Side-chain replacements in an antibody Fv designed against a helix-turn-helix DNA binding domain protein

Target sequence: MNVYSPSVTTDATLSDIRERAEQITRDILALYQCVRDAKDNGYSYNELGNATGFPRGTLQNVLVGKTPRFSVSEDFFD

Starting Fv sequence: VH: QVQLVQSGAEVKKPGASVKVSCKAFGYTFTDYIIHWVRQAPGQGLEWVGWINPKSGPTRYAQKFQGRVTMTRDTSISTAYMELSRLRSDDTAVYYCARADYSDLDRLASWGQGTMVTVSS VL: DIQMTQSPSSVSASVGDRVTIACQASQYISNLVNWYQQRPGKAPQLLIYKASTLQSGVPSRFSGSGSGTDFTLTINSLQPEDFATYYCQQYIDYPFTFGGGTKLEIK

Backbone model:
Amino acid sequence: MNVYSPSVTTDATLSDIRERAEQITRDILALYQCVRDAKDNGYSYNELGNATGFPRGTLQNVLVGKTPRFSVSEDFFD
Amino acid sequence: QVQLVQSGAEVKKPGASVKVSCKAFGYTFTDYIIHWVRQAPGQGLEWVGWINPKSGPTRYAQKFQGRVTMTRDTSISTAYMELSRLRSDDTAVYYCARADYSDLDRLASWGQGTMVTVSS
Amino acid sequence: DIQMTQSPSSVSASVGDRVTIACQASQYISNLVNWYQQRPGKAPQLLIYKASTLQSGVPSRFSGSGSGTDFTLTINSLQPEDFATYYCQQYIDYPFTFGGGTKLEIK
């Protein structure tokens, strides 16, 4: 009798975690593209910085087409 | 080669309007925002605003809001700036300048300038 | 509005000299500064963007530095064609604003 080790695709807990991570990743990439499109339509660096809460360096990296690491802050909703 | 060619010098009286044109050559006109910048004689540069020629959105410096209108005619690759209710301190050279699409605020290509003189 | 204060307003120098021009913003603007050269009777020409990045075709004797509020343009080994007026410009927020200019004159 072979004993199977769980994998991400067969473990319900790991599969749910993967699905959440994938959706968050897609949303972050969509946000970055929204910011690029907005810059192309004439929004200033300050306007985009205020709307996103991004550090200035993160914003500039997004605007040159990079995908910087997304960081969360508990203070974002204040 | 990117080139912006502006209309000729204008002499106006206070209270009149002026419309300056900026014809684009050597690139796809609708892909790049056009800025307008002015320079009073012997003075520095002052940003007036911009137009996105693709769909027509504009942004104006607050001091010109209500007196300036920026338009474009995509069929002839031409941007326009109209300034109304002219006064003597509107006397300046008016430049159009093209933004770089990778950095909208980098003004790499400039027209030759249009002198607008407002005198009574 | 963000004020850009340029100094000096003029400088007299000789061919071969090194010249430094300063620009100070009234508030934090990161590195979002352009530098322009304007020869008499001509339109401005972009030299530097993002405080330190040379525009294509600009000679390497031009360099820029700074971040935050204090910025400099440096011209190493001044050439005859460099006698012009230089402007800094912030582009972090509207309205975009320019420094008052620095006129570089031949000694």

The site on this helix-turn-helix DNA binding domain protein comprises a short loop, Gly42 to Ser44, and the helical residues Lys39 to Asn41, Tyr45 to Glu47, Arg56, Gln60 and Val64. Antibody residues are marked HC (heavy chain) or LC (light chain) and numbered sequentially along each chain; unmarked residues belong to the target. All structures and effects on binding are computed, not measured, and may be mistaken.

In the starting design, HC Arg59 forms a salt bridge with Glu47, as does HC Asp105 with Lys39. HC Trp50 rests on Gly42, HC Asn52 hydrogen-bonds to Asn41, and HC Leu104 lies against Lys39 and Asp40. CDR-L3, from LC Tyr91 to LC Tyr94, runs along Gly42 and Ser44 to Asn46, while CDR-L1 reaches Tyr45 and Gln60. Each variant is made from and compared with the current lead, initially the starting design.

The first variant combines HC Tyr101Asn with LC Tyr94Asn and ranks worse. LC Tyr94 hydrogen-bonds to the Gly42 backbone and packs against Gly42 and Ser44, whereas HC Tyr101, in CDR-H3, has no consistent contact in the starting design. Asparagine may be too short to cover the target loop, but the variant cannot be placed reliably on the target, and neither replacement can be singled out.

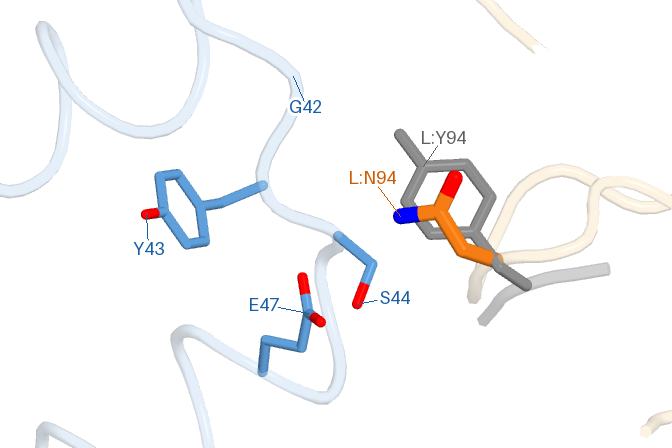
LC Tyr94Asn beside target Gly42, Tyr43, Ser44 and Glu47, with the old side chain gray, the new one orange and the target residues blue. Only one of the repeated predictions is pictured each time, with dashes for its possible hydrogen bonds; some don't hold up in repeat predictions, and the text doesn't count them.

LC Ile92Asp, in CDR-L3, is predicted to strengthen binding and becomes the current lead. Both residues make backbone-to-backbone hydrogen bonds with Tyr45 and Asn46. Where isoleucine simply leans on Asn46 and Arg56, aspartate forms a salt bridge with Arg56. A carboxylate appears to suit this polar, positively charged patch better than a branched hydrocarbon does.

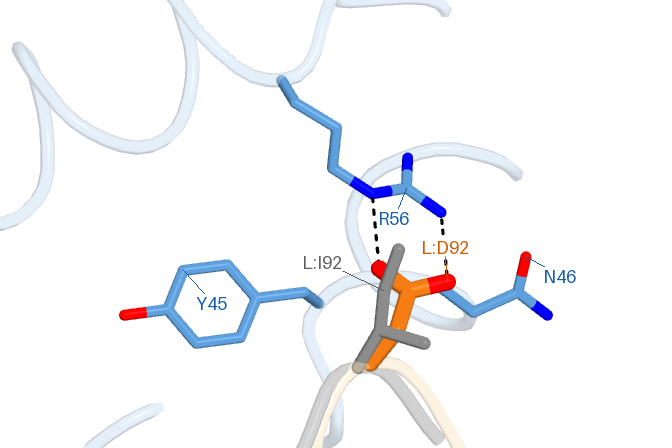
LC Ile92Asp with target Tyr45, Asn46 and Arg56.

Pairing HC Asp105Tyr in CDR-H3 with LC Leu32Phe in CDR-L1 gives a variant that ranks worse. The phenylalanine extends the leucine's contact with Tyr45 to Arg56 and Gln60, and the new tyrosine also settles against Tyr45. However, the salt bridge to Lys39 disappears, as does the hydrogen bond from HC Asn52 to Asn41. The added aromatic packing apparently does not repay these polar losses.

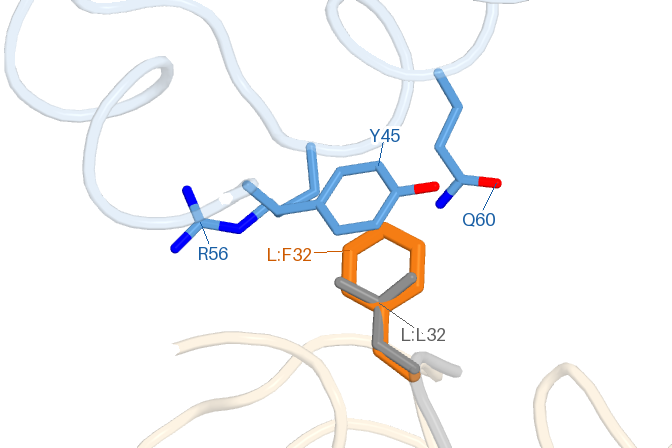
LC Leu32Phe with target Tyr45, Arg56 and Gln60.

With HC Asn52Asp and LC Asp93Glu, the design ranks far worse. In the current lead, HC Asn52 in CDR-H2 hydrogen-bonds to Asn41, and LC Asp93 to Ser44 and Asn46. One replacement adds a negative charge and the other lengthens an acidic side chain near Glu47. Either could upset these bonds, but the modelled complex is too uncertain to show the cause.

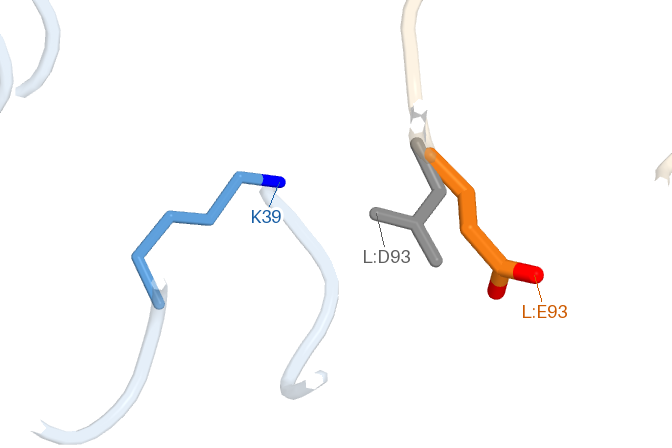
LC Asp93Glu with target Lys39, the earlier binder superimposed on the new pose.

HC Arg59Tyr, alone in CDR-H2, is predicted to weaken binding greatly. The arginine pairs with Glu47, while the uncharged tyrosine finds no lasting partner. Since nothing else is replaced, the result suggests that this salt bridge is a major support of the interface.

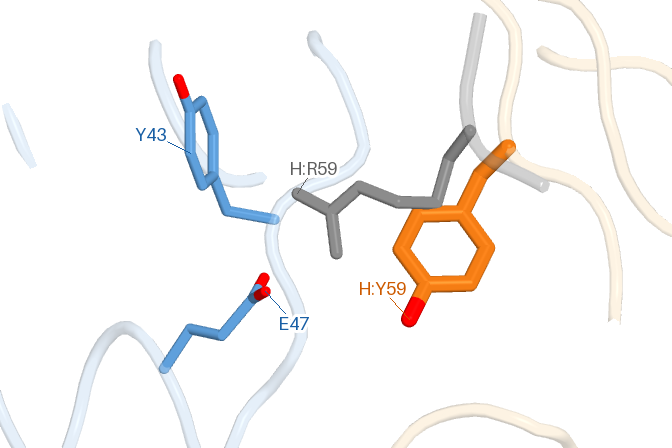
HC Arg59Tyr with target Tyr43 and Glu47.

A variant carrying HC Ile33Phe and HC Leu104Gly ranks better, and both replacements are carried forward. In CDR-H1, the isoleucine touches Asn41, whereas the phenylalanine also covers Gly42, whose lack of a side chain lets a flat ring approach the backbone. HC Leu104, in CDR-H3, has already lost its regular contacts in the current lead, and the glycine only grazes Tyr45. Elsewhere, LC Ser30 gains a hydrogen bond to Gln60 and HC Asn52 loses its bond to Asn41. Broader packing, removal of an idle side chain or both may account for the gain.

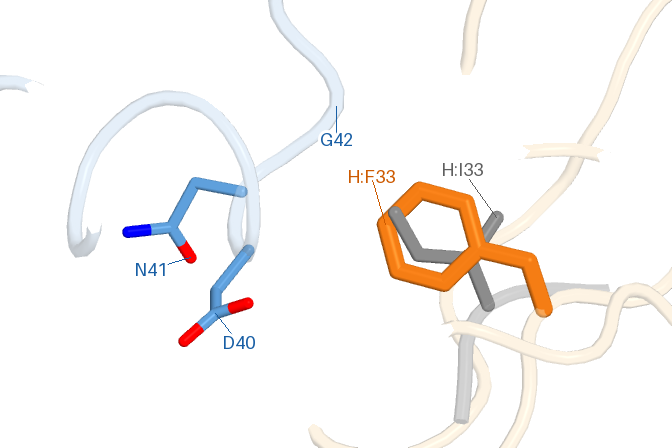
HC Ile33Phe with target Asp40, Asn41 and Gly42.

HC Pro57Asn in CDR-H2 and HC Ala99Leu in CDR-H3 together rank better and join the current lead. Neither position engages the target consistently, before or after. Other residues do change their contacts: HC Phe33 now reaches Asp40, HC Tyr101 hydrogen-bonds to Asp40, and LC Leu32 meets Gln60, although the bond from LC Ser30 to Gln60 is lost. The effect is probably indirect, perhaps through the shape or support of the loops.

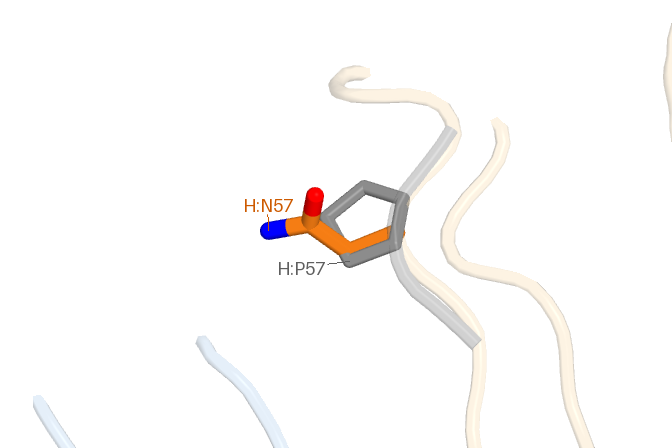
HC Pro57Asn, with no target residue near enough to be drawn.

The CDR-L3 replacement LC Tyr91Ile ranks worse. Isoleucine still lies against Tyr45, as the tyrosine does, but HC Tyr101 loses its hydrogen bond and packing with Asp40, and LC Leu32 leaves Gln60. The aromatic side chain may therefore help to position other parts of the interface in a way that a smaller, branched one cannot.

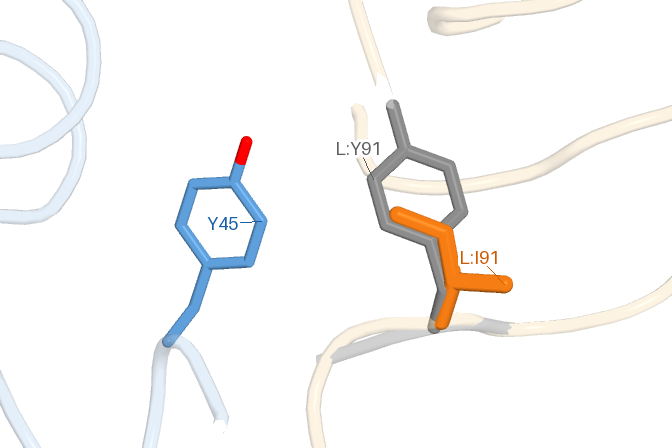
LC Tyr91Ile with target Tyr45.

Introducing HC Asn52Leu and HC Ser55Asn into CDR-H2 leaves the ranking about the same, and the current lead is retained. By this stage HC Asn52 only brushes Asp40 and Asn41, and leucine does likewise. HC Ser55 has no regular contact, and asparagine there just reaches Asn41. Such marginal contacts plausibly explain why the change in chemistry matters little.

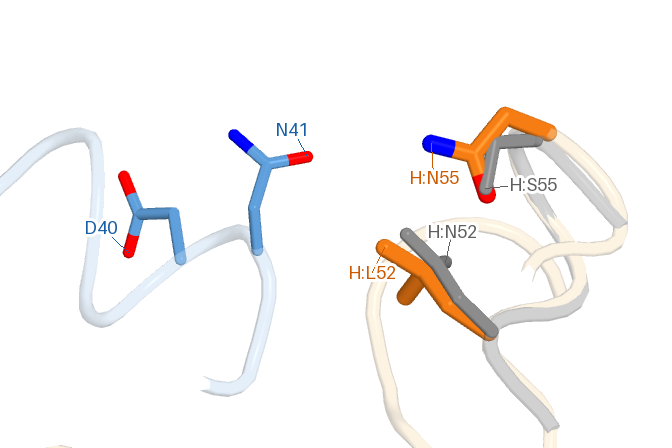
HC Asn52Leu and HC Ser55Asn with target Asp40 and Asn41.

The combination of HC Trp50Tyr and LC Tyr91Asp is predicted to weaken binding. The new tyrosine in CDR-H2 keeps the tryptophan's packing on Gly42 and adds a hydrogen bond to its backbone, but LC Tyr94 loses those same interactions. LC Asp91 scarcely reaches Tyr45, and LC Leu32 parts from Gln60. The new bond thus seems to substitute for an existing one, while the small, charged aspartate offers little surface to the Tyr45 ring.

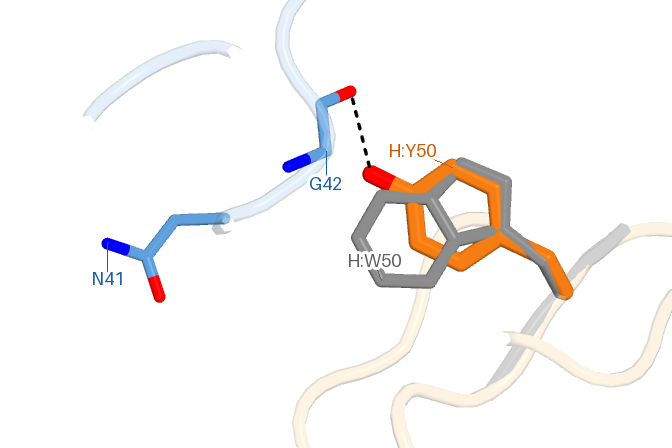
HC Trp50Tyr with target Asn41 and Gly42.

LC Asn31Arg with LC Tyr94Thr ranks far worse. Neither new side chain holds a contact, so the hydrogen bond from LC Asn31 in CDR-L1 to Gln60 vanishes along with the tyrosine's interactions at Gly42 and Ser44. LC Leu32 also loses Gln60. Loosening separate parts of the light-chain interface at once may explain the size of the drop.

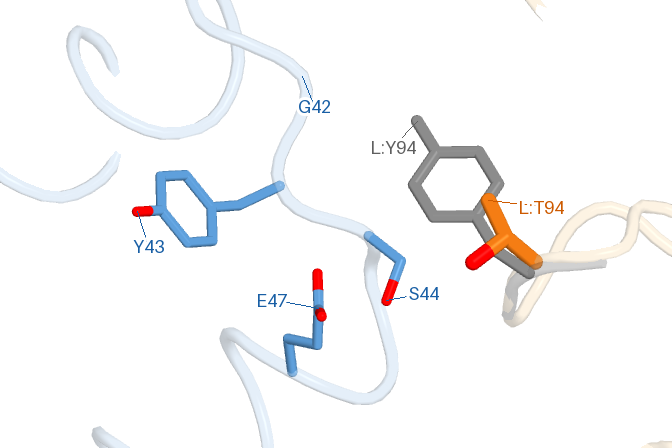
LC Tyr94Thr with target Gly42, Tyr43, Ser44 and Glu47.

When HC Asp105Gly accompanies LC Tyr94Leu, binding is predicted to weaken sharply. No dependable arrangement of the complex emerges, so the explanation rests on chemistry. Glycine cannot form the salt bridge to Lys39, and leucine, though hydrophobic, has neither a flat ring nor a side-chain donor for the Gly42 backbone.

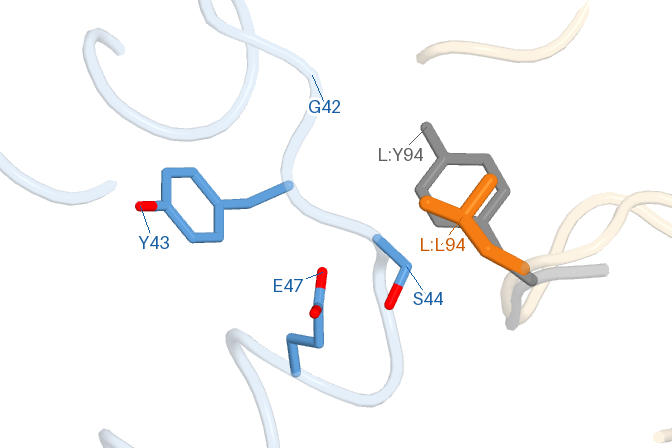
LC Tyr94Leu with target Gly42, Tyr43, Ser44 and Glu47.

HC Asn52Arg together with HC Ser55Asn ranks about level with the current lead and is not adopted. In place of the faint contacts of HC Asn52, arginine forms a salt bridge with Asp40, hydrogen-bonds to its backbone, and both bonds to and packs against Asn41. HC Asn55 again skims Asn41. The contacts do not explain the lack of gain, although the cost of ordering and desolvating a long, charged side chain might offset them.

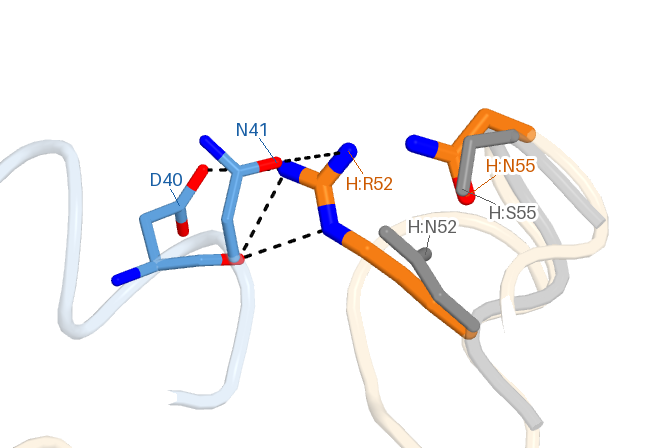
HC Asn52Arg and HC Ser55Asn with target Asp40 and Asn41.

On its own, HC Asp105Gly ranks worse. The salt bridge to Lys39 is removed, HC Tyr101 disengages from Asp40, and LC Leu32 no longer meets Gln60. A new backbone hydrogen bond from HC Asp103 to Tyr45 evidently does not compensate. The decline is milder than when LC Tyr94Leu is also present, which implies that the light-chain tyrosine makes its own contribution.

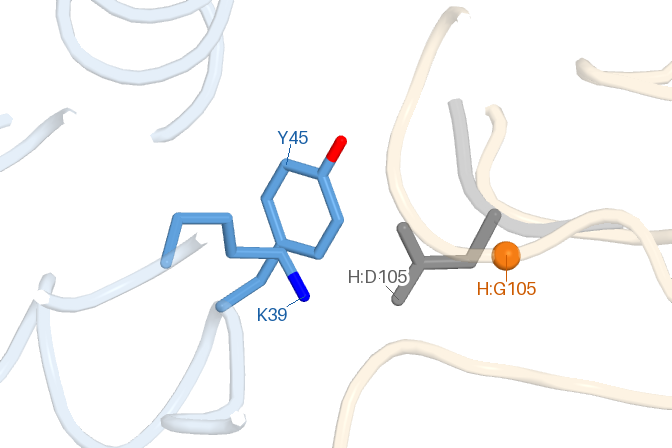
HC Asp105Gly with target Lys39 and Tyr45.

The variant with HC Ile34Leu and HC Ser55Asn is essentially unchanged in rank, so the current lead stays. Neither isoleucine nor leucine at this CDR-H1 position makes a persistent contact, and HC Asn55 adds only a glancing one with Asn41. HC Ser55Asn has now been neutral with three different partners, suggesting that it has little effect itself.

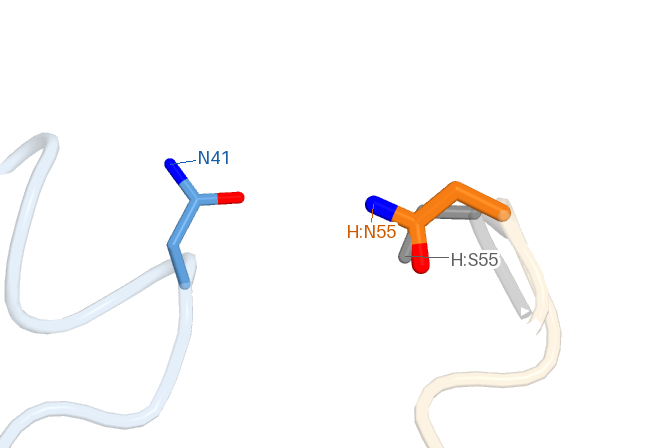
HC Ser55Asn with target Asn41.

Replacing two acids with amides, HC Asp105Gln and LC Asp93Asn, is predicted to weaken binding. Glutamine hydrogen-bonds to Lys39 and touches Tyr45, but lacks the charge for a salt bridge. LC Asn93 preserves the aspartate's bonds to Ser44 and Asn46 and its packing against Asn46. The lost charge pair is the more conspicuous change, though this variant alone cannot separate the two replacements.

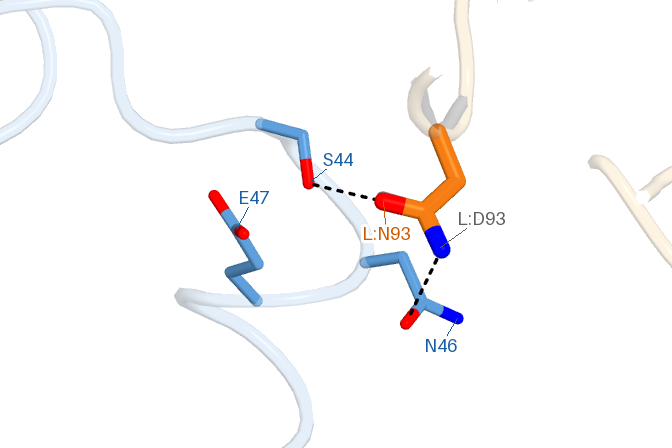
LC Asp93Asn with target Ser44, Asn46 and Glu47.

Within CDR-L3, LC Asp92Gly plus LC Tyr94Trp ranks worse. Glycine keeps the backbone bond to Asn46 but gives up the one to Tyr45 and the salt bridge to Arg56. Tryptophan still bonds to the Gly42 backbone and rests on Ser44, but no longer packs against Gly42. LC Ser30 trades contact with Arg56 for a hydrogen bond to Gln60, and LC Leu32 loses Gln60. Both the missing charge and the altered ring fit could contribute.

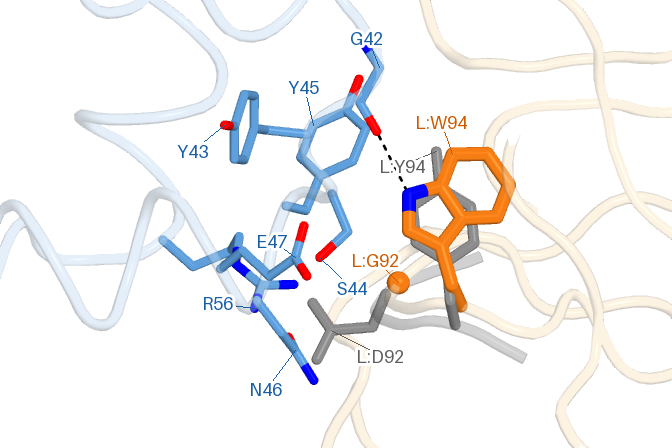
LC Tyr94Trp and LC Asp92Gly with target Gly42 to Glu47 and Arg56.

LC Asp93Asn by itself ranks about the same and is not carried forward. Asparagine reproduces the contacts with Ser44 and Asn46, and removing the negative charge near Glu47 brings no evident benefit. Hydrogen bonding seems to matter more here than charge. The result also points to HC Asp105Gln as the likely source of the decline when the two are combined.

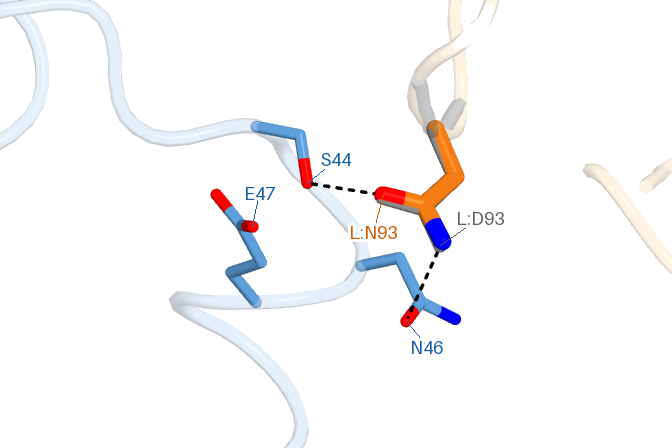
LC Asp93Asn beside target Ser44, Asn46 and Glu47.

The best design overall carries LC Ile92Asp, HC Ile33Phe, HC Leu104Gly, HC Pro57Asn and HC Ala99Leu. It ranks far better than the starting design, and its interface is predicted with confidence.

Final Fv sequence: VH: QVQLVQSGAEVKKPGASVKVSCKAFGYTFTDYFIHWVRQAPGQGLEWVGWINPKSGNTRYAQKFQGRVTMTRDTSISTAYMELSRLRSDDTAVYYCARLDYSDGDRLASWGQGTMVTVSS VL: DIQMTQSPSSVSASVGDRVTIACQASQYISNLVNWYQQRPGKAPQLLIYKASTLQSGVPSRFSGSGSGTDFTLTINSLQPEDFATYYCQQYDDYPFTFGGGTKLEIK

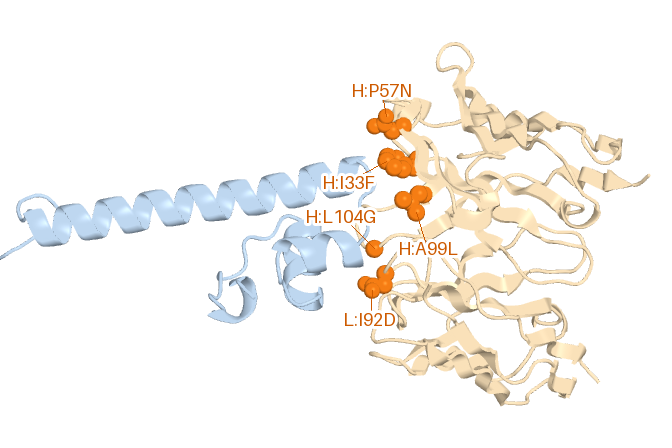
The whole final complex, with the target pale blue, the binder pale orange and the side chains that differ from the start as orange spheres.

Against this target, the predictions favor opposite charges placed at Glu47, Lys39 and Arg56, supplied by HC Arg59, HC Asp105 and LC Asp92 respectively. Each is supported by a single-replacement variant. They also favor aromatic side chains on and beside the short loop: LC Tyr94 bonding to the Gly42 backbone, LC Tyr91 against Tyr45 and, on the evidence of paired replacements only, HC Phe33 and HC Trp50 at Gly42. LC position 93 accepts aspartate or asparagine as a short hydrogen-bonding partner for Ser44 and Asn46. HC Tyr101 at Asp40, and LC Asn31 and LC Leu32 at Gln60, add further contacts, some of which seem to depend on loop residues away from the target.

The predictions disfavor trading a salt bridge for aromatic bulk or a neutral hydrogen bond, and every variant that replaces LC Tyr91 or LC Tyr94 ranks worse. They give little reward for extra contacts at HC positions 52 and 55, so a new interaction is best judged alongside what happens to the rest of the interface.